Client: The target is dephospho-CoA kinase from Pseudomonadota: MLRIGLTGGIGSGKSLVCDLFAAHGVPVIDSDAIAREIVAPGSELAEAVIREFGESFRDVTTGGLDRKGLRRLVFANSQARHRLEAMLHPKIVHELSRRQTGVGAPYCILSIPLLVESGLQDQVDRILVIDCPEASQVERVMHRDGVSRQETQAILASQASRDERLAHADDVIDNSGPPGDLDDQVAELHRKYLELAADGKR
My starting nanobody, numbered sequentially rather than by an antibody scheme, is: QVQLQESGGGLVQAGGSLRLSCKASGIESPLPKFTWYRQAPGKERELVALILLSGFIYTVDSVKGRFTISRDNVQNTVYLEMNNLKPEDTAVYYCNARHRHRIKNYWGQGTQVTVSS

Modelled complex:
Amino acid sequence: MLRIGLTGGIGSGKSLVCDLFAAHGVPVIDSDAIAREIVAPGSELAEAVIREFGESFRDVTTGGLDRKGLRRLVFANSQARHRLEAMLHPKIVHELSRRQTGVGAPYCILSIPLLVESGLQDQVDRILVIDCPEASQVERVMHRDGVSRQETQAILASQASRDERLAHADDVIDNSGPPGDLDDQVAELHRKYLELAADGKR
Amino acid sequence: QVQLQESGGGLVQAGGSLRLSCKASGIESPLPKFTWYRQAPGKERELVALILLSGFIYTVDSVKGRFTISRDNVQNTVYLEMNNLKPEDTAVYYCNARHRHRIKNYWGQGTQVTVSS
Repeated sequence: MLRIGLTGGIGSGKSLVCDLFAAHGVPVIDSDAIAREIVAPGSELAEAVIREFGESFRDVTTGGLDRKGLRRLVFANSQARHRLEAMLHPKIVHELSRRQTGVGAPYCILSIPLLVESGLQDQVDRILVIDCPEASQVERVMHRDGVSRQETQAILASQASRDERLAHADDVIDNSGPPGDLDDQVAELHRKYLELAADGKR
Repeated sequence: QVQLQESGGGLVQAGGSLRLSCKASGIESPLPKFTWYRQAPGKERELVALILLSGFIYTVDSVKGRFTISRDNVQNTVYLEMNNLKPEDTAVYYCNARHRHRIKNYWGQGTQVTVSS
């Protein structure tokens, strides 16, 4: 089965594109959903993270991980980010692989928003980047999340640059225009990925 | 085996132009992506421009409007047209190509571009 790693910066339109691929009958495996599931309240991994970073990261209402607090820590501290990633990446990689078993499709989408930042390129066969101008990312995030321009720009600065993402890309979807422009691009890539999946079976 | 060969480098005065070429051999079909990188002495290798088989083109801001990437899929060749060259463009320029089916890169040996003031 051919594995397409789908990534893009915050506000680039990843979930909309994933929905369009799903509408073509393509399996979509979401690494963010996996990450949330493996650190759910009461999970062994959530307890291990709380042990590693301290009880101040326990959410008093759920008993699970204070995800907002931990996100602030790893944003401000690269060593903390690397420590957390080292704990999570093996479990995410394992779960990504497990969910591919028995799918039976020619290809699948692995939605990995931090694919470049996390160094997960070896988990996929091709990298699909959802691309748009930074100004469009800023506007979409501010509108969607109700956050300031400064907060949005700080988040963008913490992610891989547009240059870095495009340097890793095998394919690009341009989301600088209206959402309707995505349908044709997804349909064309869907045909291409079916061809590549059939070719790679040899 | 895929092999990449760059050519067209050399010495040019500031404001001048050069055209780099990179020919791919050992392939049966056009490669999905070509990328030009450059590396100045004492610096890390950096992206310059890329072109996908789909026709998608990206050029970094520092050379946008001065450098143009193109490809000839019959000749299996990628080009970098460099205009209005500046001393800061002095570097070894590397051609990179992506494997058709995998996250694997092919690299050329590089071609020197030197821009004198």

Consultant: All structures and binding outcomes here are computed predictions, not laboratory measurements.

Client: My claim is that L50F+F56K+R102H makes a better binder than the starting nanobody. Agree or disagree?

Consultant: Disagree; it is predicted to bind far worse. In the starting CDR2, Leu50 and Phe56 both rest against target Leu166, and Phe56 also covers target Val172. Arg102 in CDR3 only grazes target Asp125. The variant has no reliable docked position. Putting a charged lysine on that hydrophobic patch is a plausible cause, though the swaps cannot be separated. The starting design remains the incumbent.

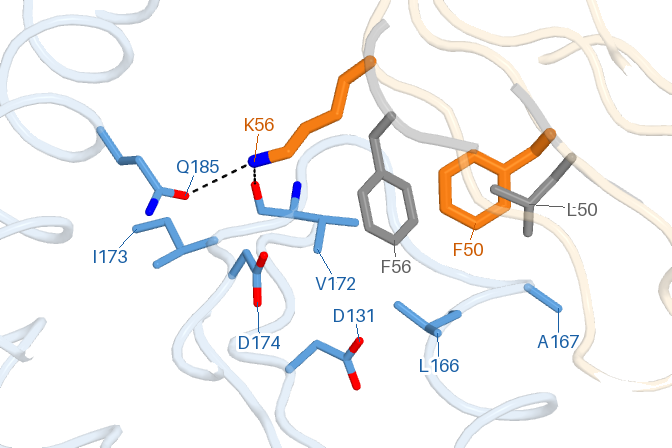
F56K and L50F near target Leu166 and Val172, with old side chains gray, new ones orange and target residues blue. These views use one predicted model apiece and draw its polar contacts as dashes; the text follows the consensus of the predictions, so the two can differ.

Client: Is L50M+R98H an upgrade?

Consultant: No, a large predicted downgrade. The binder's Arg98, in CDR3, forms a salt bridge with target Asp170 and a hydrogen bond to the backbone of target His168. Histidine is shorter and mostly uncharged, so it probably cannot do both jobs. Methionine at 50 may also disturb the fit against target Leu166, but no trustworthy complex emerges to show which matters.

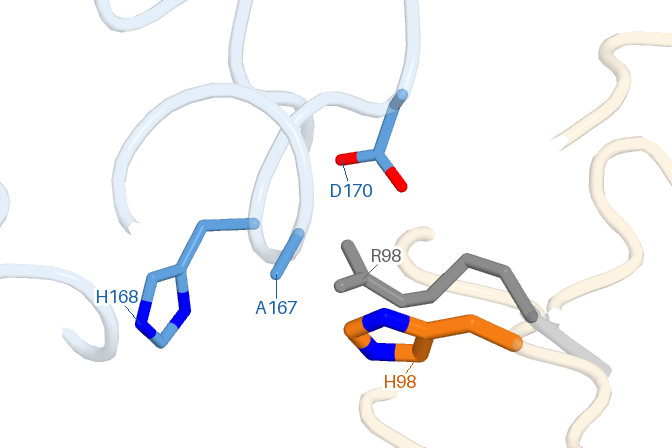
R98H beside target Ala167, His168 and Asp170.

Client: Predict the direction in which Y58N shifts affinity.

Consultant: Downward; predicted affinity drops. Tyr58 in CDR2 lies against target Arg162, Asp163 and Leu166 and hydrogen-bonds to that aspartate. Asparagine hydrogen-bonds to both charged residues and still reaches the leucine. Since it loses despite these bonds, I infer that the ring's broad contact with this helix matters.

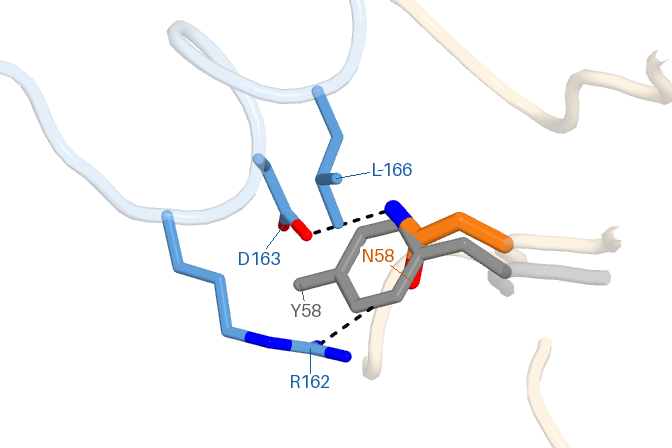
Y58N beside target Arg162, Asp163 and Leu166.

Client: I am working through a panel of designs. Does K33Q+L50F+I103K make the binder stick better?

Consultant: No, it makes predicted binding much worse. Lys33 in CDR1 hydrogen-bonds to the backbone of target Leu166, Ala167 and Ala169, at a helix end where exposed carbonyls suit a positive charge. Ile103 in CDR3 nestles against target Val124, Asp125 and Ile127. The variant cannot be placed with confidence. Losing the charge at 33 could explain that, but either accompanying swap could contribute.

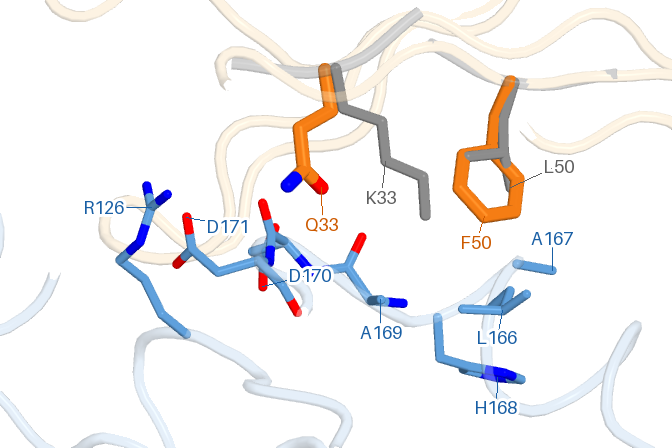
K33Q and L50F, laid onto the earlier design's pose, near target Leu166, Ala167 and Ala169.

Client: I only have budget for variants that improve binding. Does I103V qualify?

Consultant: It doesn't; predicted binding is flat. Valine is one carbon smaller and gives up isoleucine's contacts with target Val124, Asp125 and Ile127, finding no lasting replacement. That suggests this packing contributes little. The incumbent keeps isoleucine.

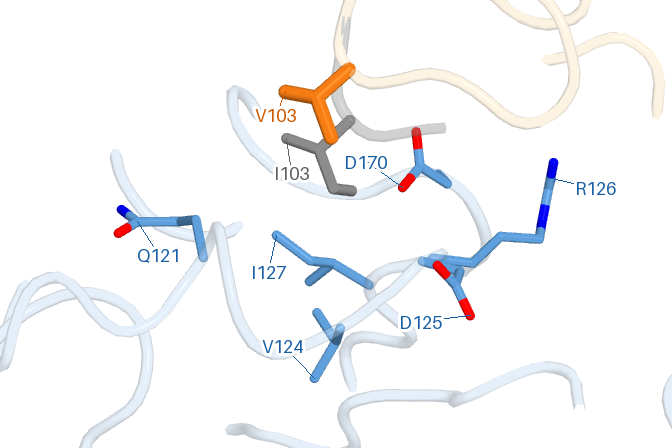
I103V near target Val124, Asp125 and Ile127.

Client: I claim H101R is a better binder than the incumbent. Do you agree?

Consultant: I agree, it is predicted to bind better. His101 in CDR3 only brushes target Asp125, Leu196 and Asp199. Arginine reaches target Leu2 and Gly200 and hydrogen-bonds to the backbone of target Leu196. The binder's Ile103 also gains a backbone-to-backbone hydrogen bond with target Asp125. The longer side chain seems to secure the loop at the end of the target's last helix. This variant becomes the incumbent.

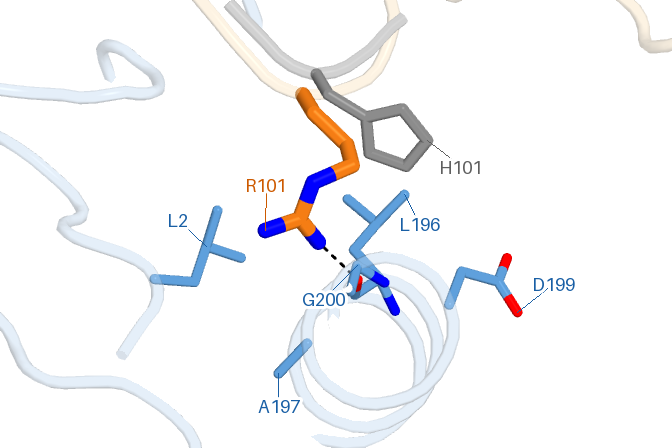
H101R among target Leu2, Leu196, Asp199 and Gly200.

Client: Is L52F+Y58H+I103R an upgrade?

Consultant: Yes, a predicted upgrade. In CDR2, Phe52 retains leucine's contacts with target Asp170, Asp171 and Val172 and adds target Ala169. His58 keeps a ring against target Arg162 and Leu166, plus the hydrogen bond to target Asp163. Arg103 loses isoleucine's backbone bond to target Asp125 but forms salt bridges with target Asp122 and Asp170. A positive charge plausibly suits that acidic area, although no swap can be credited alone. All three carry forward.

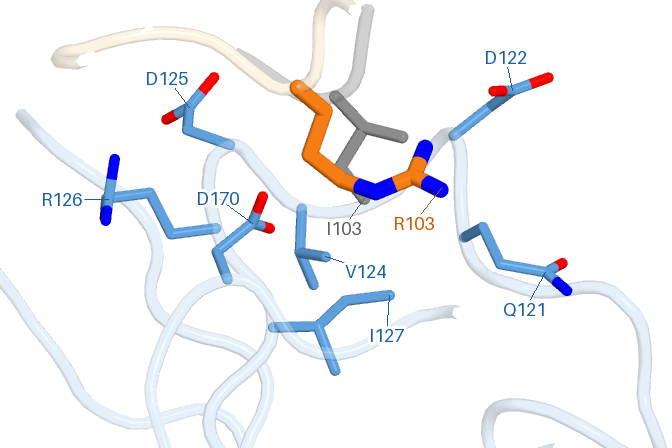
I103R among target Asp122, Asp125, Ile127 and Asp170.

Client: Which way does R102T shift affinity?

Consultant: Neither way; predicted affinity is about unchanged. The binder's Arg102 merely skims target Asp125, and threonine is similarly marginal against target Asp125 and Asp170. Neighboring Arg103 gains a hydrogen bond to the backbone of target Gln121, without evident benefit. Position 102 appears to bear little load here, and arginine stays.

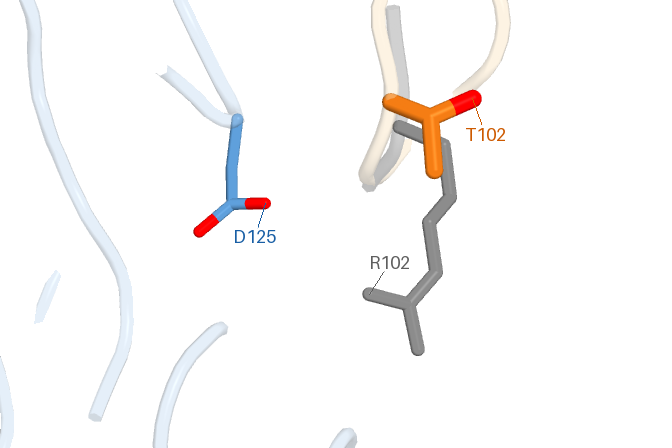
R102T beside target Asp125.

Client: Does L31F+F56T+R100D make the binder stick better?

Consultant: No, modelled binding is far worse. Position 31 in CDR1 has no stable target contact with either residue. Phe56 spans target Leu166, Val172 and Asp174, whereas threonine retains only the valine, with the binder's Phe52 picking up the leucine. In CDR3, Asp100 trades Arg100's backbone hydrogen bond to target Arg126 for a salt bridge with it. I suspect the lost aromatic cover at 56, though this variant does not isolate it.

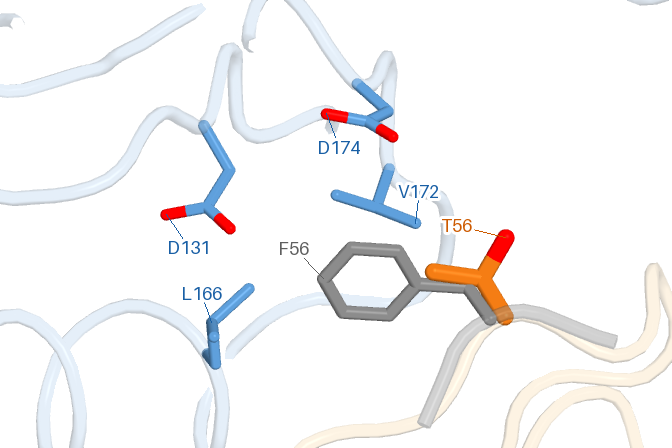
F56T near target Leu166, Val172 and Asp174.

Client: Does K33L+R98G+R101Q earn a place in my budget?

Consultant: It doesn't; predicted binding falls sharply. Three positive binder side chains disappear together: Lys33 at the target's helix end, Arg98 paired with target Asp170, and Arg101, now paired with target Asp199. Leucine and glycine offer no side-chain hydrogen bonds, and glutamine cannot form a salt bridge. No dependable binding arrangement remains, so those losses are inferred from the incumbent.

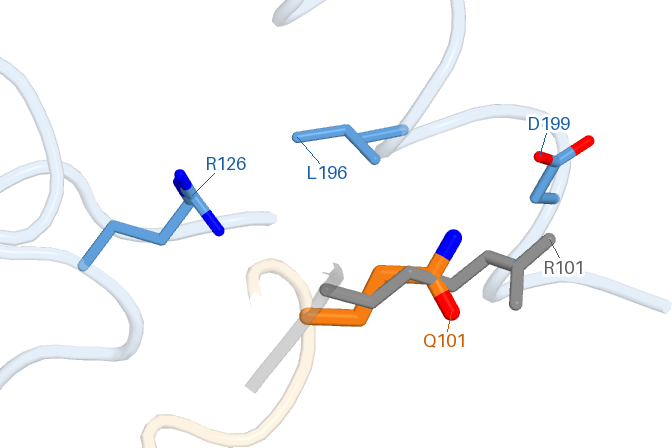
R101Q, laid onto the earlier design's pose, near target Arg126, Leu196 and Asp199.

Client: My claim is that H58S beats the incumbent. Agree or disagree?

Consultant: Disagree; it is expected to bind worse. The binder's His58 leans on target Arg162 and Leu166 and hydrogen-bonds to target Asp163, while serine scarcely reaches any of them. Arg98 also loses a bond to the backbone of target Ala167, and Arg103 its packing against target Asp125. Together with the asparagine result, this suggests that a small polar group cannot replace a ring at 58.

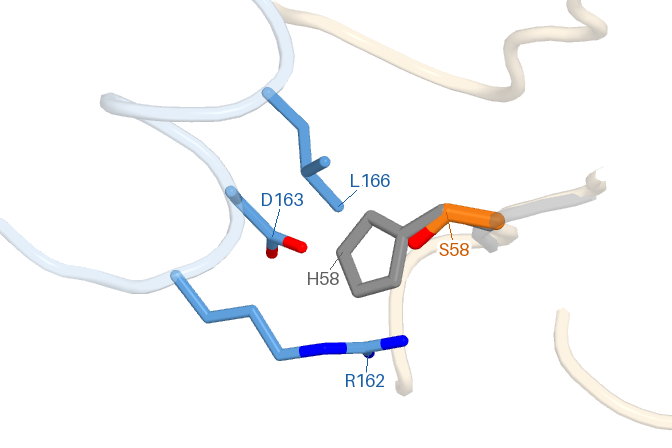
H58S beside target Arg162, Asp163 and Leu166.

Client: Is F56M+R101N an upgrade?

Consultant: No, a steep downgrade in the prediction. Met56 still touches target Leu166 and Val172 but loses phenylalanine's contact with target Asp174. Asn101 gives up arginine's packing against target Leu196 and salt bridge with target Asp199, leaving only glancing contact with target Asp125 and Arg202. Either the flat ring or arginine's reach and charge could be what is missed, or both.

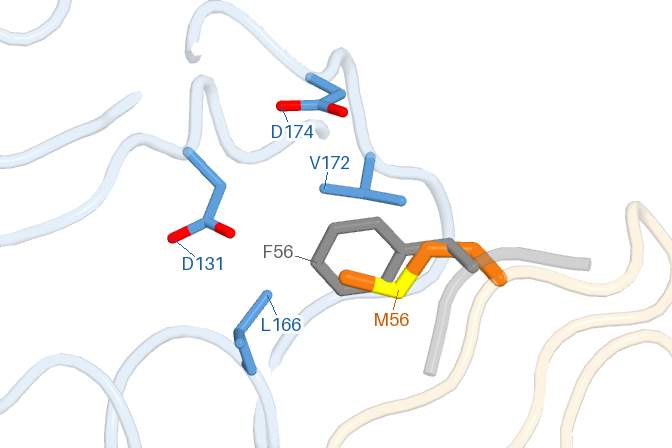
F56M near target Leu166, Val172 and Asp174.

Client: In which direction does F52Y move affinity?

Consultant: Downward; computed affinity drops a long way. The binder's Tyr52 keeps phenylalanine's packing along target Ala169 through Val172 and even adds a hydrogen bond to that alanine's backbone. The contacts do not explain the loss. Burying a hydroxyl may cost more than the new bond repays, but that is conjecture.

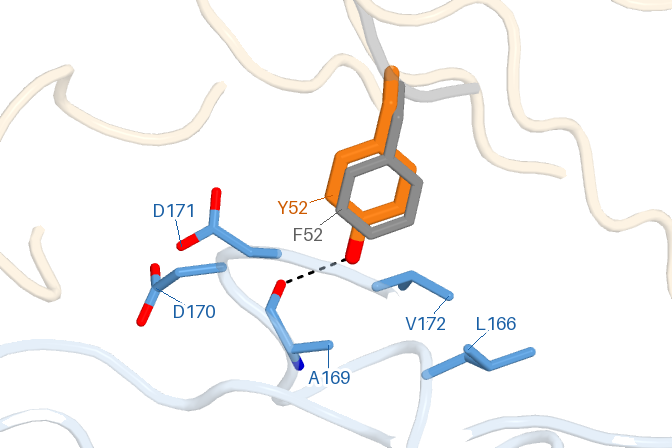
F52Y beside target Ala169, Asp170, Asp171 and Val172.

Client: Does P32I+H58F+R98F help the binder stick?

Consultant: No, it makes predicted binding far worse. Pro32 in CDR1 hardly meets target Lys192, though its rigidity may shape the loop. Phenylalanine at 58 cannot make histidine's hydrogen bond to target Asp163, and at 98 it cannot replace arginine's salt bridge with target Asp170. The variant finds no convincing placement, like the others that replace Arg98, although each of them carries additional swaps.

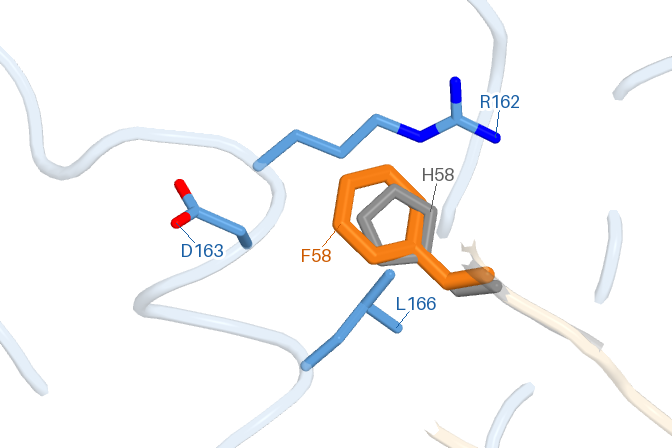
H58F beside target Arg162, Asp163 and Leu166.

Client: With my budget limited to improvements, does F56Y+R100D+K104E qualify?

Consultant: It doesn't; modelled binding stays level. Tyr56 preserves phenylalanine's packing and adds a hydrogen bond to target Asp131. Asp100 keeps the backbone bond to target Arg126, forms salt bridges with target Arg126 and Lys192, and touches target Leu196. Position 104 in CDR3 has no persistent contact either way. The extra contacts bring no net gain, so nothing carries forward. Still, R100D is tolerated here, which strengthens my suspicion of F56T in the earlier loss.

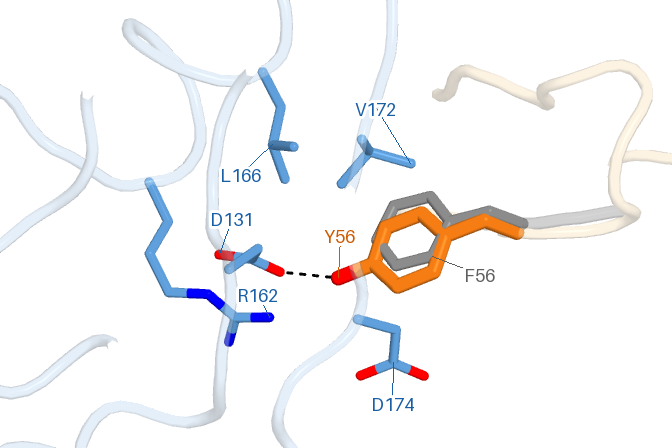
F56Y near target Asp131, Leu166, Val172 and Asp174.

Client: I claim K33Y+F56K+H58R binds better than the incumbent. Agree or disagree?

Consultant: Disagree; it is predicted to bind much worse. Tyrosine removes the charged group that the binder's Lys33 offers the target backbone. Lys56 brings charge to the patch formed by target Leu166 and Val172, and Arg58 replaces a ring with a positive group near target Arg162. Any of these could hurt, and the modelled complex is too uncertain to tell them apart.

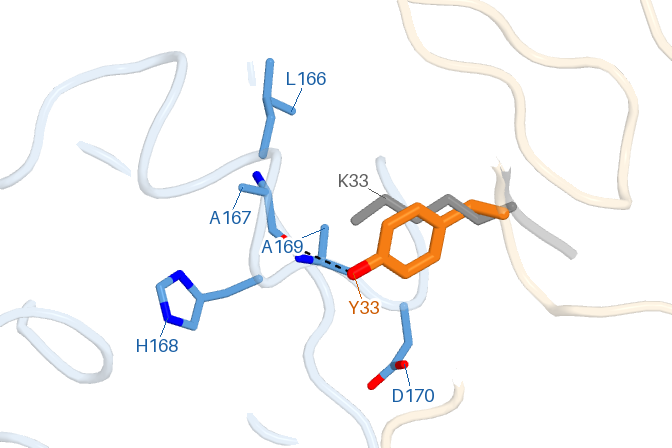
K33Y near target Leu166, Ala167 and Ala169.

Client: Is S29D+F56Y an upgrade?

Consultant: Yes, it is predicted to be an upgrade. Ser29 in CDR1 has no steady partner, whereas aspartate forms a salt bridge with target Arg202. Tyr56 hydrogen-bonds to target Asp131 and stays against target Val172 and Asp174, while Phe52 takes over target Leu166. The binder's Pro32 gains contact with target Arg126 and Asp170. Meanwhile, Arg98 loses its bonds to target His168 and Asp170, and Arg100 its backbone bond to target Arg126. With that much rearrangement and neither swap seen alone, the credit belongs to the pair. Both are kept.

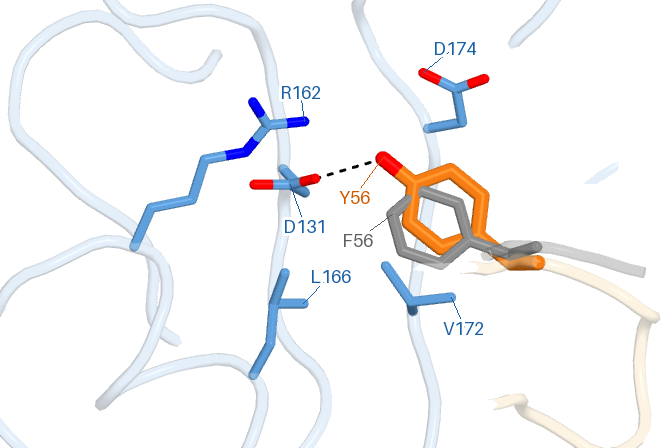
F56Y beside target Asp131, Val172 and Asp174.

Client: Which design is best overall?

Consultant: The present incumbent, S29D+L52F+F56Y+Y58H+H101R+I103R, has a confidently modelled interface and is predicted to bind far better than the start. Its sequence is: QVQLQESGGGLVQAGGSLRLSCKASGIEDPLPKFTWYRQAPGKERELVALIFLSGYIHTVDSVKGRFTISRDNVQNTVYLEMNNLKPEDTAVYYCNARHRRRRKNYWGQGTQVTVSS

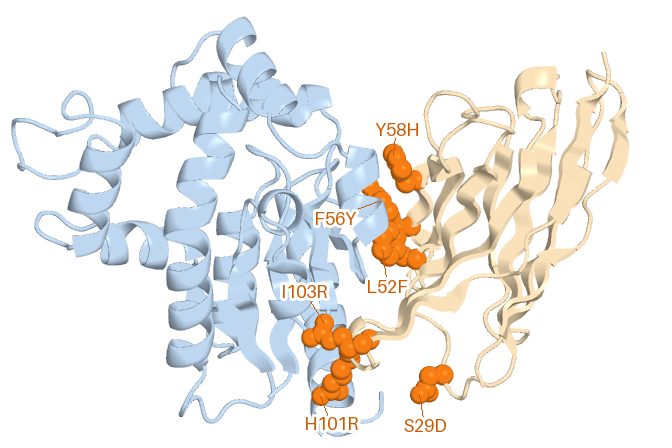
The whole final complex, with the target pale blue, the binder pale orange and side chains that differ from the start as orange spheres.

Client: What does this target want from a binder?

Consultant: The predictions favor CDR2 rings around target Leu166 and Val172: phenylalanine at 52, tyrosine or phenylalanine at 56, and histidine or tyrosine at 58 to hydrogen-bond with target Asp163. They also favor keeping the binder's Leu50 on that patch and Lys33 at the helix end, though that evidence comes from combined swaps.

In CDR3, they favor long, positive side chains facing carbonyls and acidic groups, with Arg101 the clearest case. Partners can shift. In the final model, Arg100 takes over target His168 and Asp170 from Arg98, while Arg103 bonds to the backbone of target Asp122 and Val124 but sits near the like charge of target Arg3. In CDR1, Asp29 appears to suit target Arg202.

The predictions argue against tyrosine at 52 and small polar residues at 58 and, less directly, against losing the ring at 56 or the positive charges at 33, 98 and 101. An added hydrogen bond is not enough on its own; the favored designs keep their rings packed against the target as well.